Target, a Phage-Barnase-EndoU-ColicinE5/D-RelE like nuclease 3 domain-containing protein: MVLTMDVQIDIKEVTIEFNEEKNLLLKETRKISFDEIIEAIDKNQILDDIEHRDKKRYLQQKILVVRVKNYVYAILYVRDKKRGVIFLKTIYPSRVLTKKYIK

Starting antibody Fv: VH: QVQLVQSGAEVKKPGSSVKVSCKASGGTFSSLSVSWVRQAPGQGLEYLGWINSRLDLAKYNEKFKGRVTITADKSTSTAYMELSSLRSEDTAVYYCARLVNVKPGTSKVEFYWGQGTMVTVSS VL: DVVMTQSPLSLPVTLGQPASISCRSSQSLQRFPRNTELYWFQQRPGQSPRRLIYKVSNRFSGVPDRFSGSGSGTDFTLKISRVEAEDVGVYYCMQSLHRPWTFGQGTKLEIK

The two are predicted to dock like this:
């Protein structure tokens, strides 16, 4: 899916949280961090916001599709409606999504 | 050009509620994200809260928690702010506003103000 | 809450002369390098606030180039290089990094 300049996934004002221990693990094992994802989001690099395929197992979980440089990542997150925030759970680099949105 | 058009002025009695609408027009939106700000006569600007209809999230300034409810109707591109248990101190102009990113790969934003809705609370 | 402090609160200026308005935040407004969530608005008498400057130093479309912003971290400045009669009004800084959004007290610009 290709987003036009007139149609935006607007999460600019949403507070984004994550676990710092997981963040460090992602830096070491996957070469990507939540900090890099949040910076890309701040630069309007959200390409899509989709439901998790396994809705029964992951009912409350959603996926942000985010571009960082020349690669696309899927970010698993949950909403915390009481606090009005989203919590990032993990990051998957995706060859499939990269081919879909960049190549 | 994007516009935020608000409902008309209201006069209310203490203890009642008011609901102000804010319709976004002149653009295409995948979601409706709206903030609310008020300004008492001769005073500065004060944030009430915000909604993002795509994420179904809302957050309120703690000062107003329990009295403010912010909702949105995506089908009509309209946000609403309801303030309950009104007091004379709630007399103010109420503004809706949008702060949004606009261009992929840049930090450029747009900011839109509504025209304001005067709410007068008097006995 | 982040406290935004403007100085001066009243600014009489001679037509055609420069004006400078200070805004200080109680916390850093920098989210990332080159991304600082500090905004300026102008409110002319009897009107809604009007957007001026986003992210410290960037003019919104339609804002005359006599308006400029600068600063970093916690200290920010709005400058008008040559004040015109239409510039009369109240100027507000705002931060959007931390919720709730908070505004400075306003600086009332008047022509002497």
């Amino acid at each position: 899916m290709v987003l036009t300049m007139d149609v935006q996934i607007d999460i600019k004002e949403v507070t984004i949280e994550f676990n710092e221990e997981k963040n460090l693990l992602l830096k070491e094992t996957r070469k990507i961090s939540f900090d890099e994802i949040i910076e890309a989001i701040d630069k309007n690099q959200i390409l899509d916001d989709i439901e998790h395929r396994d809705k029964k197992r992951y009912l409350q979980q959603k996926i942000l599709v985010v571009r960082v440089k020349n690669y696309v990542y899927a970010i698993l997150y949950v909403r915390d409606k009481k606090r009005g925030v989203i919590f990032l759970k993990t990051i998957y680099p995706s060859r499939v999504l990269t081919k879909k949105y960049i190549k | 050009q994007v516009q935020l058009v608000q409902s008309g002025a209201e006069v209310k009695k203490p203890g009642s509620s008011v609901k102000v609408s804010c319709k976004a027009s002149g653009g295409t939106f995948s979601s409706l994200s709206v903030s609310w700000v008020r300004q008492a006569p001769g005073q500065g600007l004060e944030y009430l809260g915000w909604i993002n209809s795509r994420l179904d999230l809302a957050k309120y300034n703690e000062k107003f928690k329990g009295r403010v409810t912010i909702t949105a109707d995506k089908s009509t591109s309209t946000a609403y702010m309801e303030l309950s248990s009104l007091r004379s101190e709630d007399t103010a102009v109420y503004y809706c506003a949008r702060l949004v990113n606009v261009k992929p790969g840049t930090s450029k934003v747009e900011f839109y103000w509504g025209q304001g809705t005067m709410v007068t609370v008097s006995s | 809450d982040v406290v935004m402090t403007q100085s001066p609160l009243s600014l009489p200026v001679t037509l055609g002369q420069p004006a400078s308005i200070s805004c200080r935040s109680s916390q850093s407004l920098q989210r990332f390098p080159r991304n600082t969530e500090l905004y300026w608005f102008q409110q002319r008498p009897g009107q809604s606030p009007r957007r001026l400057i986003y992210k410290v130093s960037n003019r919104f479309s339609g804002v005359p180039d006599r308006f400029s912003g600068s600063g970093s971290g916690t200290d920010f400045t709005l400058k008008i290089s040559r004040v015109e009669a239409e510039d009369v009004g109240v100027y507000y800084c705002m931060q959007s990094l931390h919720r709730p959004w908070t505004f400075g007290q306003g600086t009332k610009l008047e022509i002497k």

The site centered on a target loop from Gln8 to Val14, flanked by a helical patch around Ile38 and Asp42 and by the stretch from Tyr77 to Gly84. Numbering is sequential along each chain, with no antibody scheme. All structures and effects here came from computation, not experiment.

The first mutant combined heavy-chain N52H, L55A and K59E, which weakened the predicted interaction relative to the parent sequence, meaning the best design so far. Asn52 had hydrogen-bonded to the backbone of target Asp10, Leu55 had rested against target Ile11, Val14 and Tyr77, and Lys59 had grazed target Arg83. The mutant could not be placed reliably, but alanine probably left that hydrophobic patch underfilled.

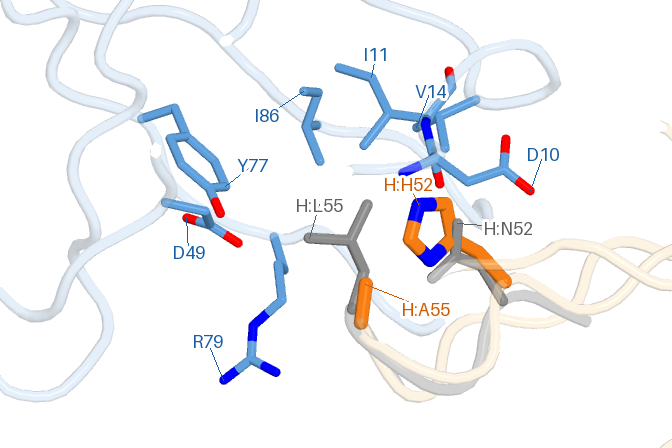
Heavy-chain L55A and N52H overlaid on the parent pose near target Asp10, Ile11, Val14 and Tyr77, with old side chains gray, new ones orange and target residues blue. Dashes in these pictures mark polar contacts in a single prediction; the discussion ignores those that don't recur across predictions.

With heavy-chain D56P and L57W, predicted binding strength was lower than the parent's. Asp56 had formed a salt bridge with target Lys81, while Leu57 lay against target Arg79, Lys81 and Gly84. No dependable structure emerged, so lost charge pairing and excess bulk were only plausible causes.

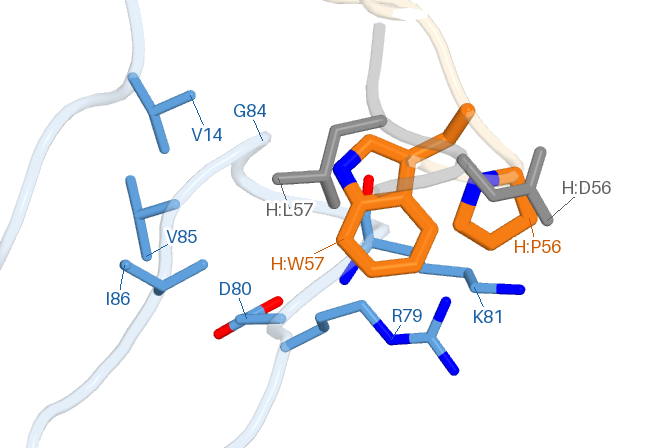
Heavy-chain L57W and D56P overlaid on the parent pose beside target Arg79, Lys81 and Gly84.

Heavy-chain K59D and V100N made computed binding weaker. Val100 had packed against target Asp10, whereas Lys59 was peripheral. The binding geometry was uncertain, leaving the cause unresolved.

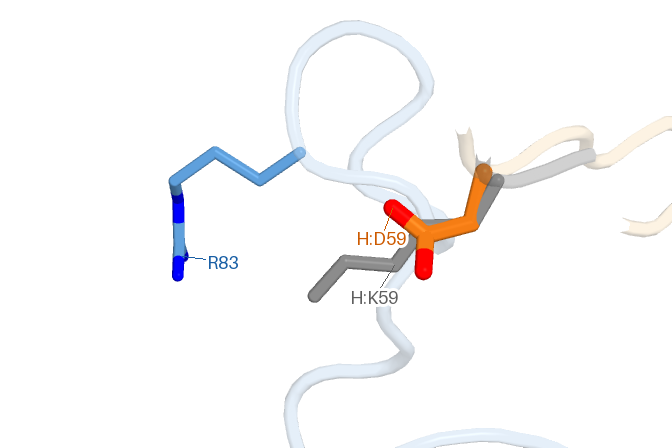
Heavy-chain K59D beside target Arg83.

Heavy-chain L99V and K103P weakened the modelled interaction. Leu99 had covered target Lys12 and Glu13, and the Lys103 backbone had hydrogen-bonded to target Asn44. Valine's shorter reach or proline's constrained backbone could have hurt, though there was no trustworthy pose to check.

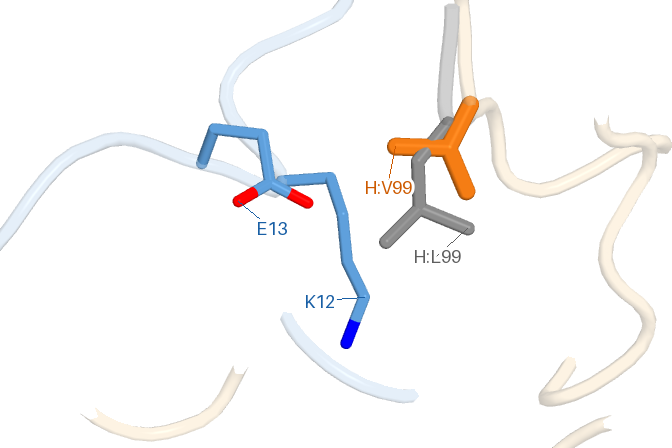
Heavy-chain L99V overlaid on the parent pose near target Lys12 and Glu13.

For heavy-chain R54F and P104N with light-chain W101R, predicted binding strength was higher than the parent's. Phe54 gave up a salt bridge to target Asp49 but packed against it, Ile9 and Ile11, a largely hydrophobic spot suited to a ring. Asn104 hydrogen-bonded to target Asn44, which proline had only brushed. Light-chain Arg101 replaced tryptophan's hydrogen bond and packing at target Glu13 with a salt bridge. All three swaps were carried forward, with the credit inseparable.

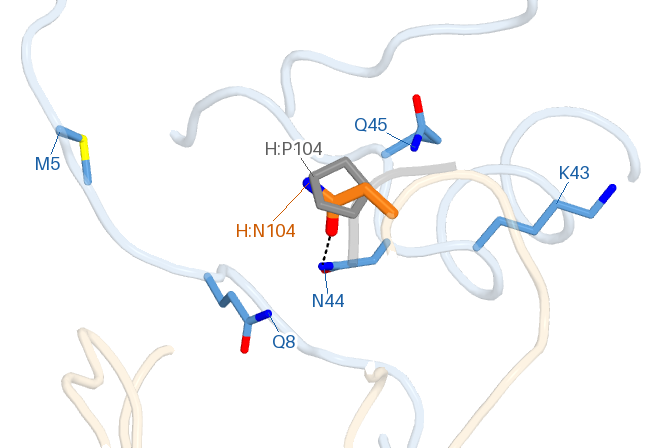
Heavy-chain P104N near target Lys43, Asn44 and Gln45.

Heavy-chain F54Y and N101G made predicted binding much weaker. Asn101 had lain against target Lys12 and Asn44 and hydrogen-bonded to the Asp42 backbone. Glycine removed that side chain and may have loosened the loop, while tyrosine added a hydroxyl to the ring that had met the target isoleucines. Without a credible model of the complex, both remained suspects.

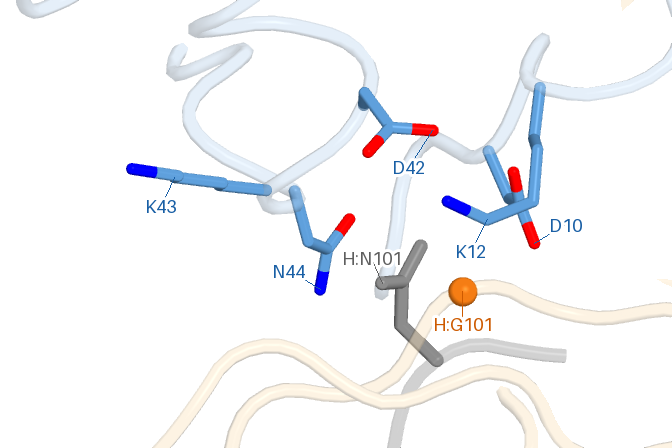
Heavy-chain N101G overlaid on the parent pose among target Lys12, Asp42 and Asn44.

Heavy-chain F29M and L99V plus light-chain F32L greatly weakened the computed interaction. Phe29 had made no stable target contact, but light-chain Phe32 had covered target Ile38, Glu39 and Asp42. Shrinking both it and heavy-chain Leu99 perhaps cost packing in two places, although this mutant's placement was unreliable too.

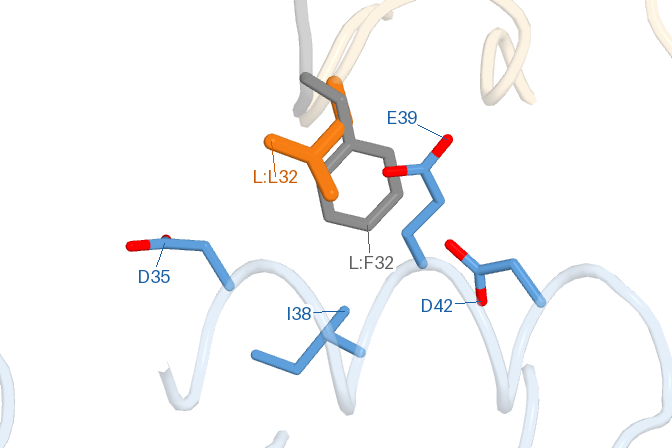
Light-chain F32L beside target Asp35, Ile38, Glu39 and Asp42.

With heavy-chain W50F and light-chain V56A, expected binding strength rose above the parent's. Trp50 had by then been packing only against target Val14, whereas Phe50 reached Glu13 as well. Light-chain position 56 had no lasting target contact either way. The smaller ring may have seated better, though an indirect effect of Ala56 was possible. Both swaps were kept.

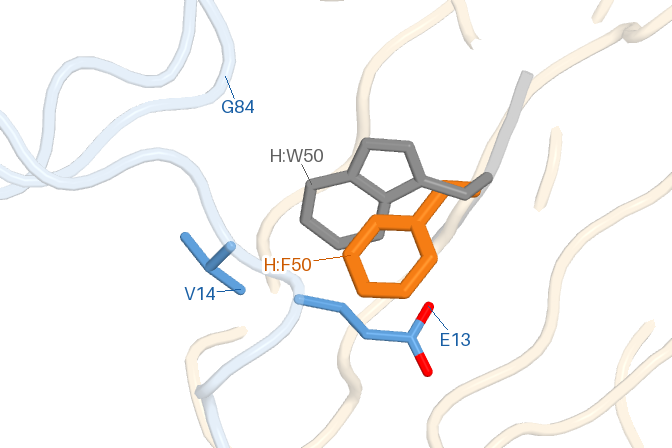
Heavy-chain W50F next to target Glu13 and Val14.

Heavy-chain F50W and V102T made modelled binding weaker. Restoring tryptophan lost the packing against target Glu13 and retained Val14, while neither residue at 102 engaged the target consistently. That suggested the Glu13 contact mattered, without clearing the threonine.

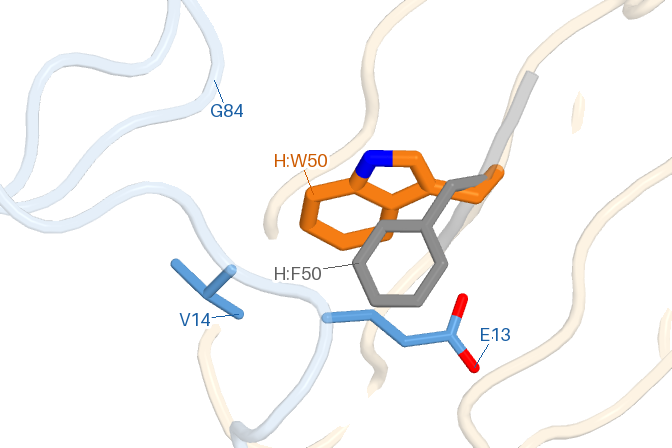
Heavy-chain F50W near target Glu13, Val14 and Gly84.

Heavy-chain F50W with light-chain R99H left the predicted interaction neither stronger nor weaker. This time Trp50 packed against both target Glu13 and Val14 and hydrogen-bonded to the Glu13 backbone. Light-chain His99 lost arginine's bond to that backbone and merely skimmed target Thr15. Engaging Glu13 from position 50 may therefore have counted for more than which ring did it. The parent sequence stayed.

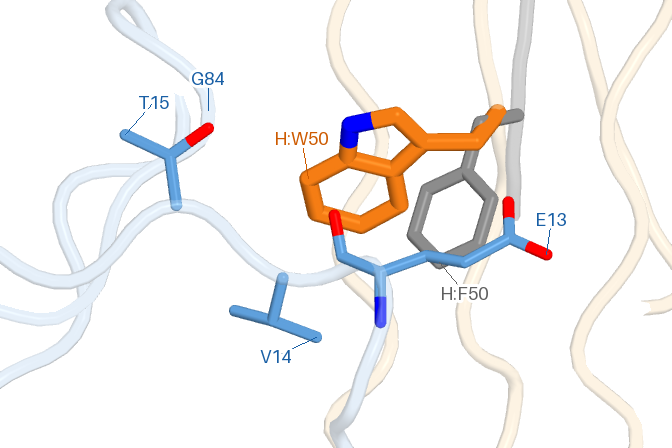
Heavy-chain F50W with target Glu13, Val14 and Thr15.

For light-chain F32R and W101R's reversal, R101W, computed binding strength exceeded the parent's. Phe32, which in this parent leaned on target Asp35, became an arginine that salt-bridged both Asp35 and Glu20. Trp101 kept the packing against target Glu13 but gave up the salt bridge. Matching a cation to the acidic pair was an appealing explanation, but heavy-chain contacts shifted too, with Val100 and Asn101 gaining interactions at target Asp10. Both swaps went forward.

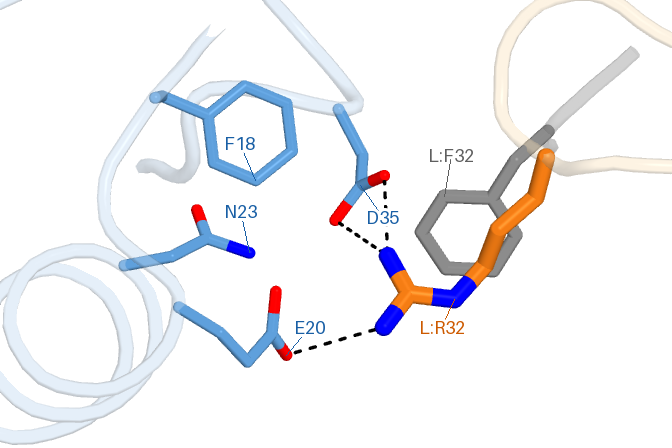
Light-chain F32R near target Phe18, Glu20, Asn23 and Asp35.

Heavy-chain N101R and V109Y made predicted binding far weaker. Asn101 had bonded through its backbone to target Gln8, Asp10 and Asn44, and through its side chain to Asp10. Arg101 lost that network, lying along target Asp42 to Asn44 and bonding to the Asp42 backbone. Tyr109 packed against target Lys12, which valine had hardly reached, but heavy-chain Leu99 lost hold of target Glu13. The larger residues probably disturbed the fit along the central loop.

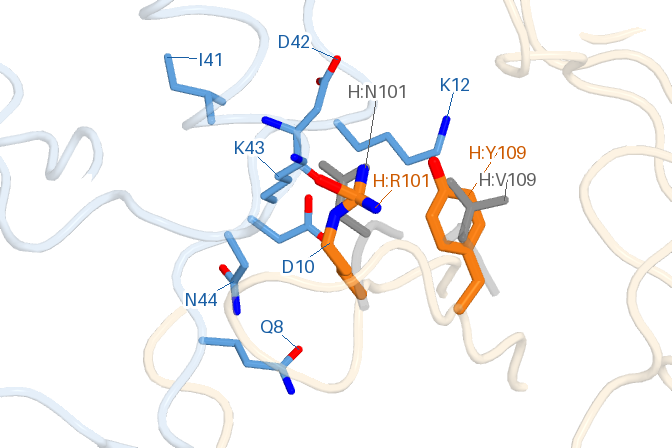
Heavy-chain N101R and V109Y among target Asp10, Lys12, Asp42 and Asn44.

Relative to the parent sequence, heavy-chain G105D and light-chain R32A weakened the modelled interaction. Alanine erased the salt bridges to target Glu20 and Asp35, and neighboring light-chain Pro33 came off target Ile38. Gly105 had only brushed target Lys43 and Gln45, and aspartate found no steady partner. The missing arginine seemed the likelier cause.

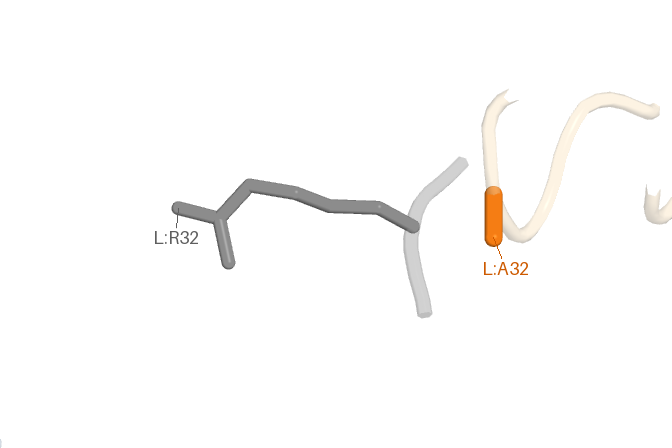
Light-chain R32A, with the parent overlaid on the mutant's pose and no target residue close enough to draw.

With heavy-chain A58E and light-chain P33V, predicted binding strength was higher. Their own contacts did not explain it: position 58 still grazed target Lys81 and Gly84, and Val33 covered target Asp35 and Ile38 as proline had. Small rearrangements may have helped, since light-chain Arg32 gained packing against target Asp35, heavy-chain Val109 settled on target Lys12, and the heavy-chain Asp56 backbone bonded to target Lys81. This became the parent sequence.

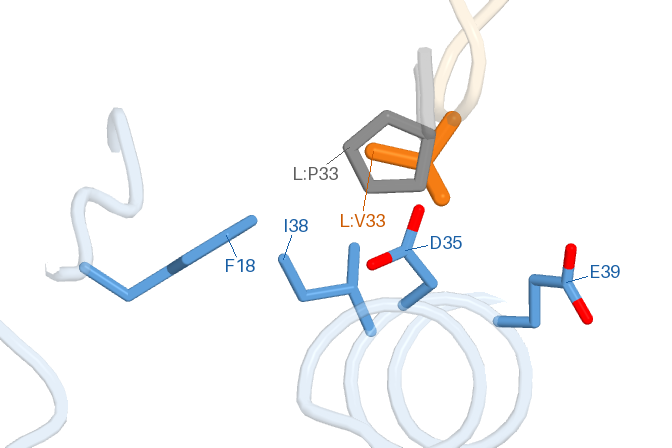
Light-chain P33V beside target Phe18, Asp35 and Ile38.

Heavy-chain V109D and light-chain V33M made computed binding much weaker. Asp109 added a salt bridge to the existing packing at target Lys12, but Met33 lost target Ile38. Heavy-chain Phe50 also slipped off target Glu13, and heavy-chain Asn101 lost a hydrogen bond to target Asp10. Methionine may have been too long, or partly burying aspartate may have cost more than the bridge returned.

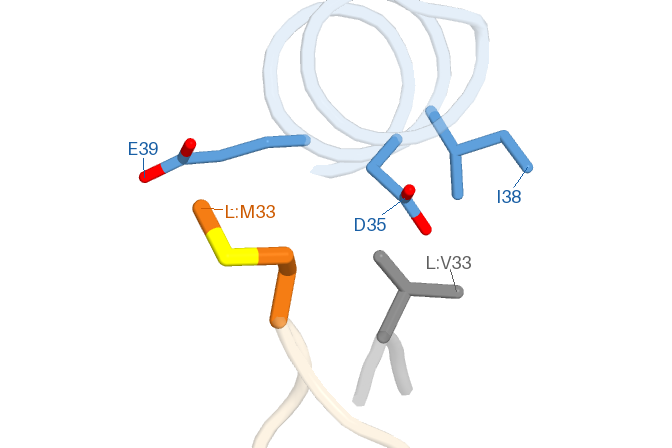
Light-chain V33M near target Asp35, Ile38 and Glu39.

Light-chain S96T and R99H left the expected interaction about unchanged. Position 96 had no steady contact before or after, and His99 dropped arginine's packing and backbone bond at target Glu13. A new bond from heavy-chain Ser33 to Glu13 may have compensated, or Arg99 contributed little. Neither swap was kept.

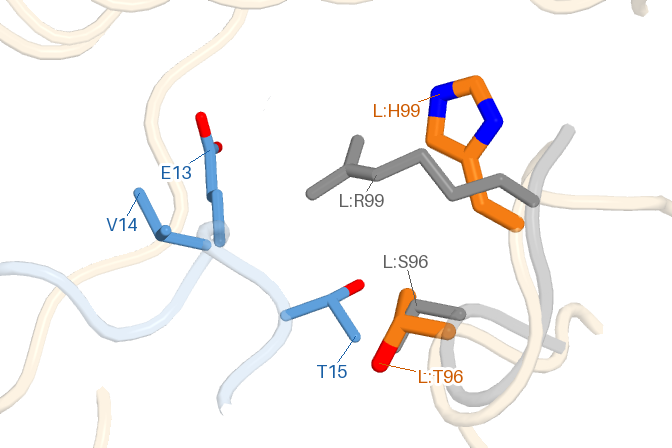
Light-chain R99H and S96T with target Glu13, Val14 and Thr15.

The best design carried heavy-chain W50F, R54F, A58E and P104N with light-chain F32R, P33V and V56A. Its interface was confidently modelled, and its predicted binding was far stronger than at the start.

Final sequence: VH: QVQLVQSGAEVKKPGSSVKVSCKASGGTFSSLSVSWVRQAPGQGLEYLGFINSFLDLEKYNEKFKGRVTITADKSTSTAYMELSSLRSEDTAVYYCARLVNVKNGTSKVEFYWGQGTMVTVSS VL: DVVMTQSPLSLPVTLGQPASISCRSSQSLQRRVRNTELYWFQQRPGQSPRRLIYKASNRFSGVPDRFSGSGSGTDFTLKISRVEAEDVGVYYCMQSLHRPWTFGQGTKLEIK

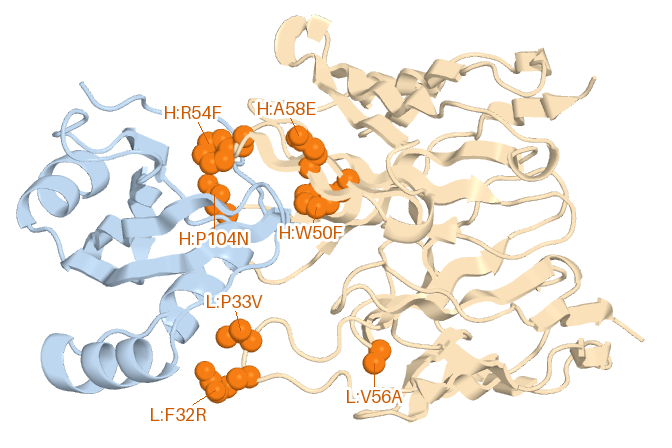
The whole final complex, target pale blue and binder pale orange, with side chains that differ from the start as orange spheres.

Since swaps always came in groups, the preferences at single positions were inferences. On the heavy chain, the predictions favored an aromatic ring at 50 reaching target Glu13 and Val14, phenylalanine at 54 by target Ile9, and leucines at 55, 57 and 99 against target Ile11, Arg79 and Lys12 respectively. They also favored a compact, hydrogen-bonding asparagine at 101 between target Asp10 and Asp42, and valine at 109 against target Lys12.

On the light chain, they favored arginine at 32 facing target Glu20 and Asp35, and valine at 33 on target Ile38. Arg34, never swapped, tied the target's central loop backbone to Asp42, while Arg99 appeared replaceable. The predictions argued against trimming the contacting leucines, putting prolines at heavy-chain 56 or 103, replacing heavy-chain Asn101 with glycine or arginine, and accepting a new salt bridge when the surrounding packing and hydrogen bonds gave way.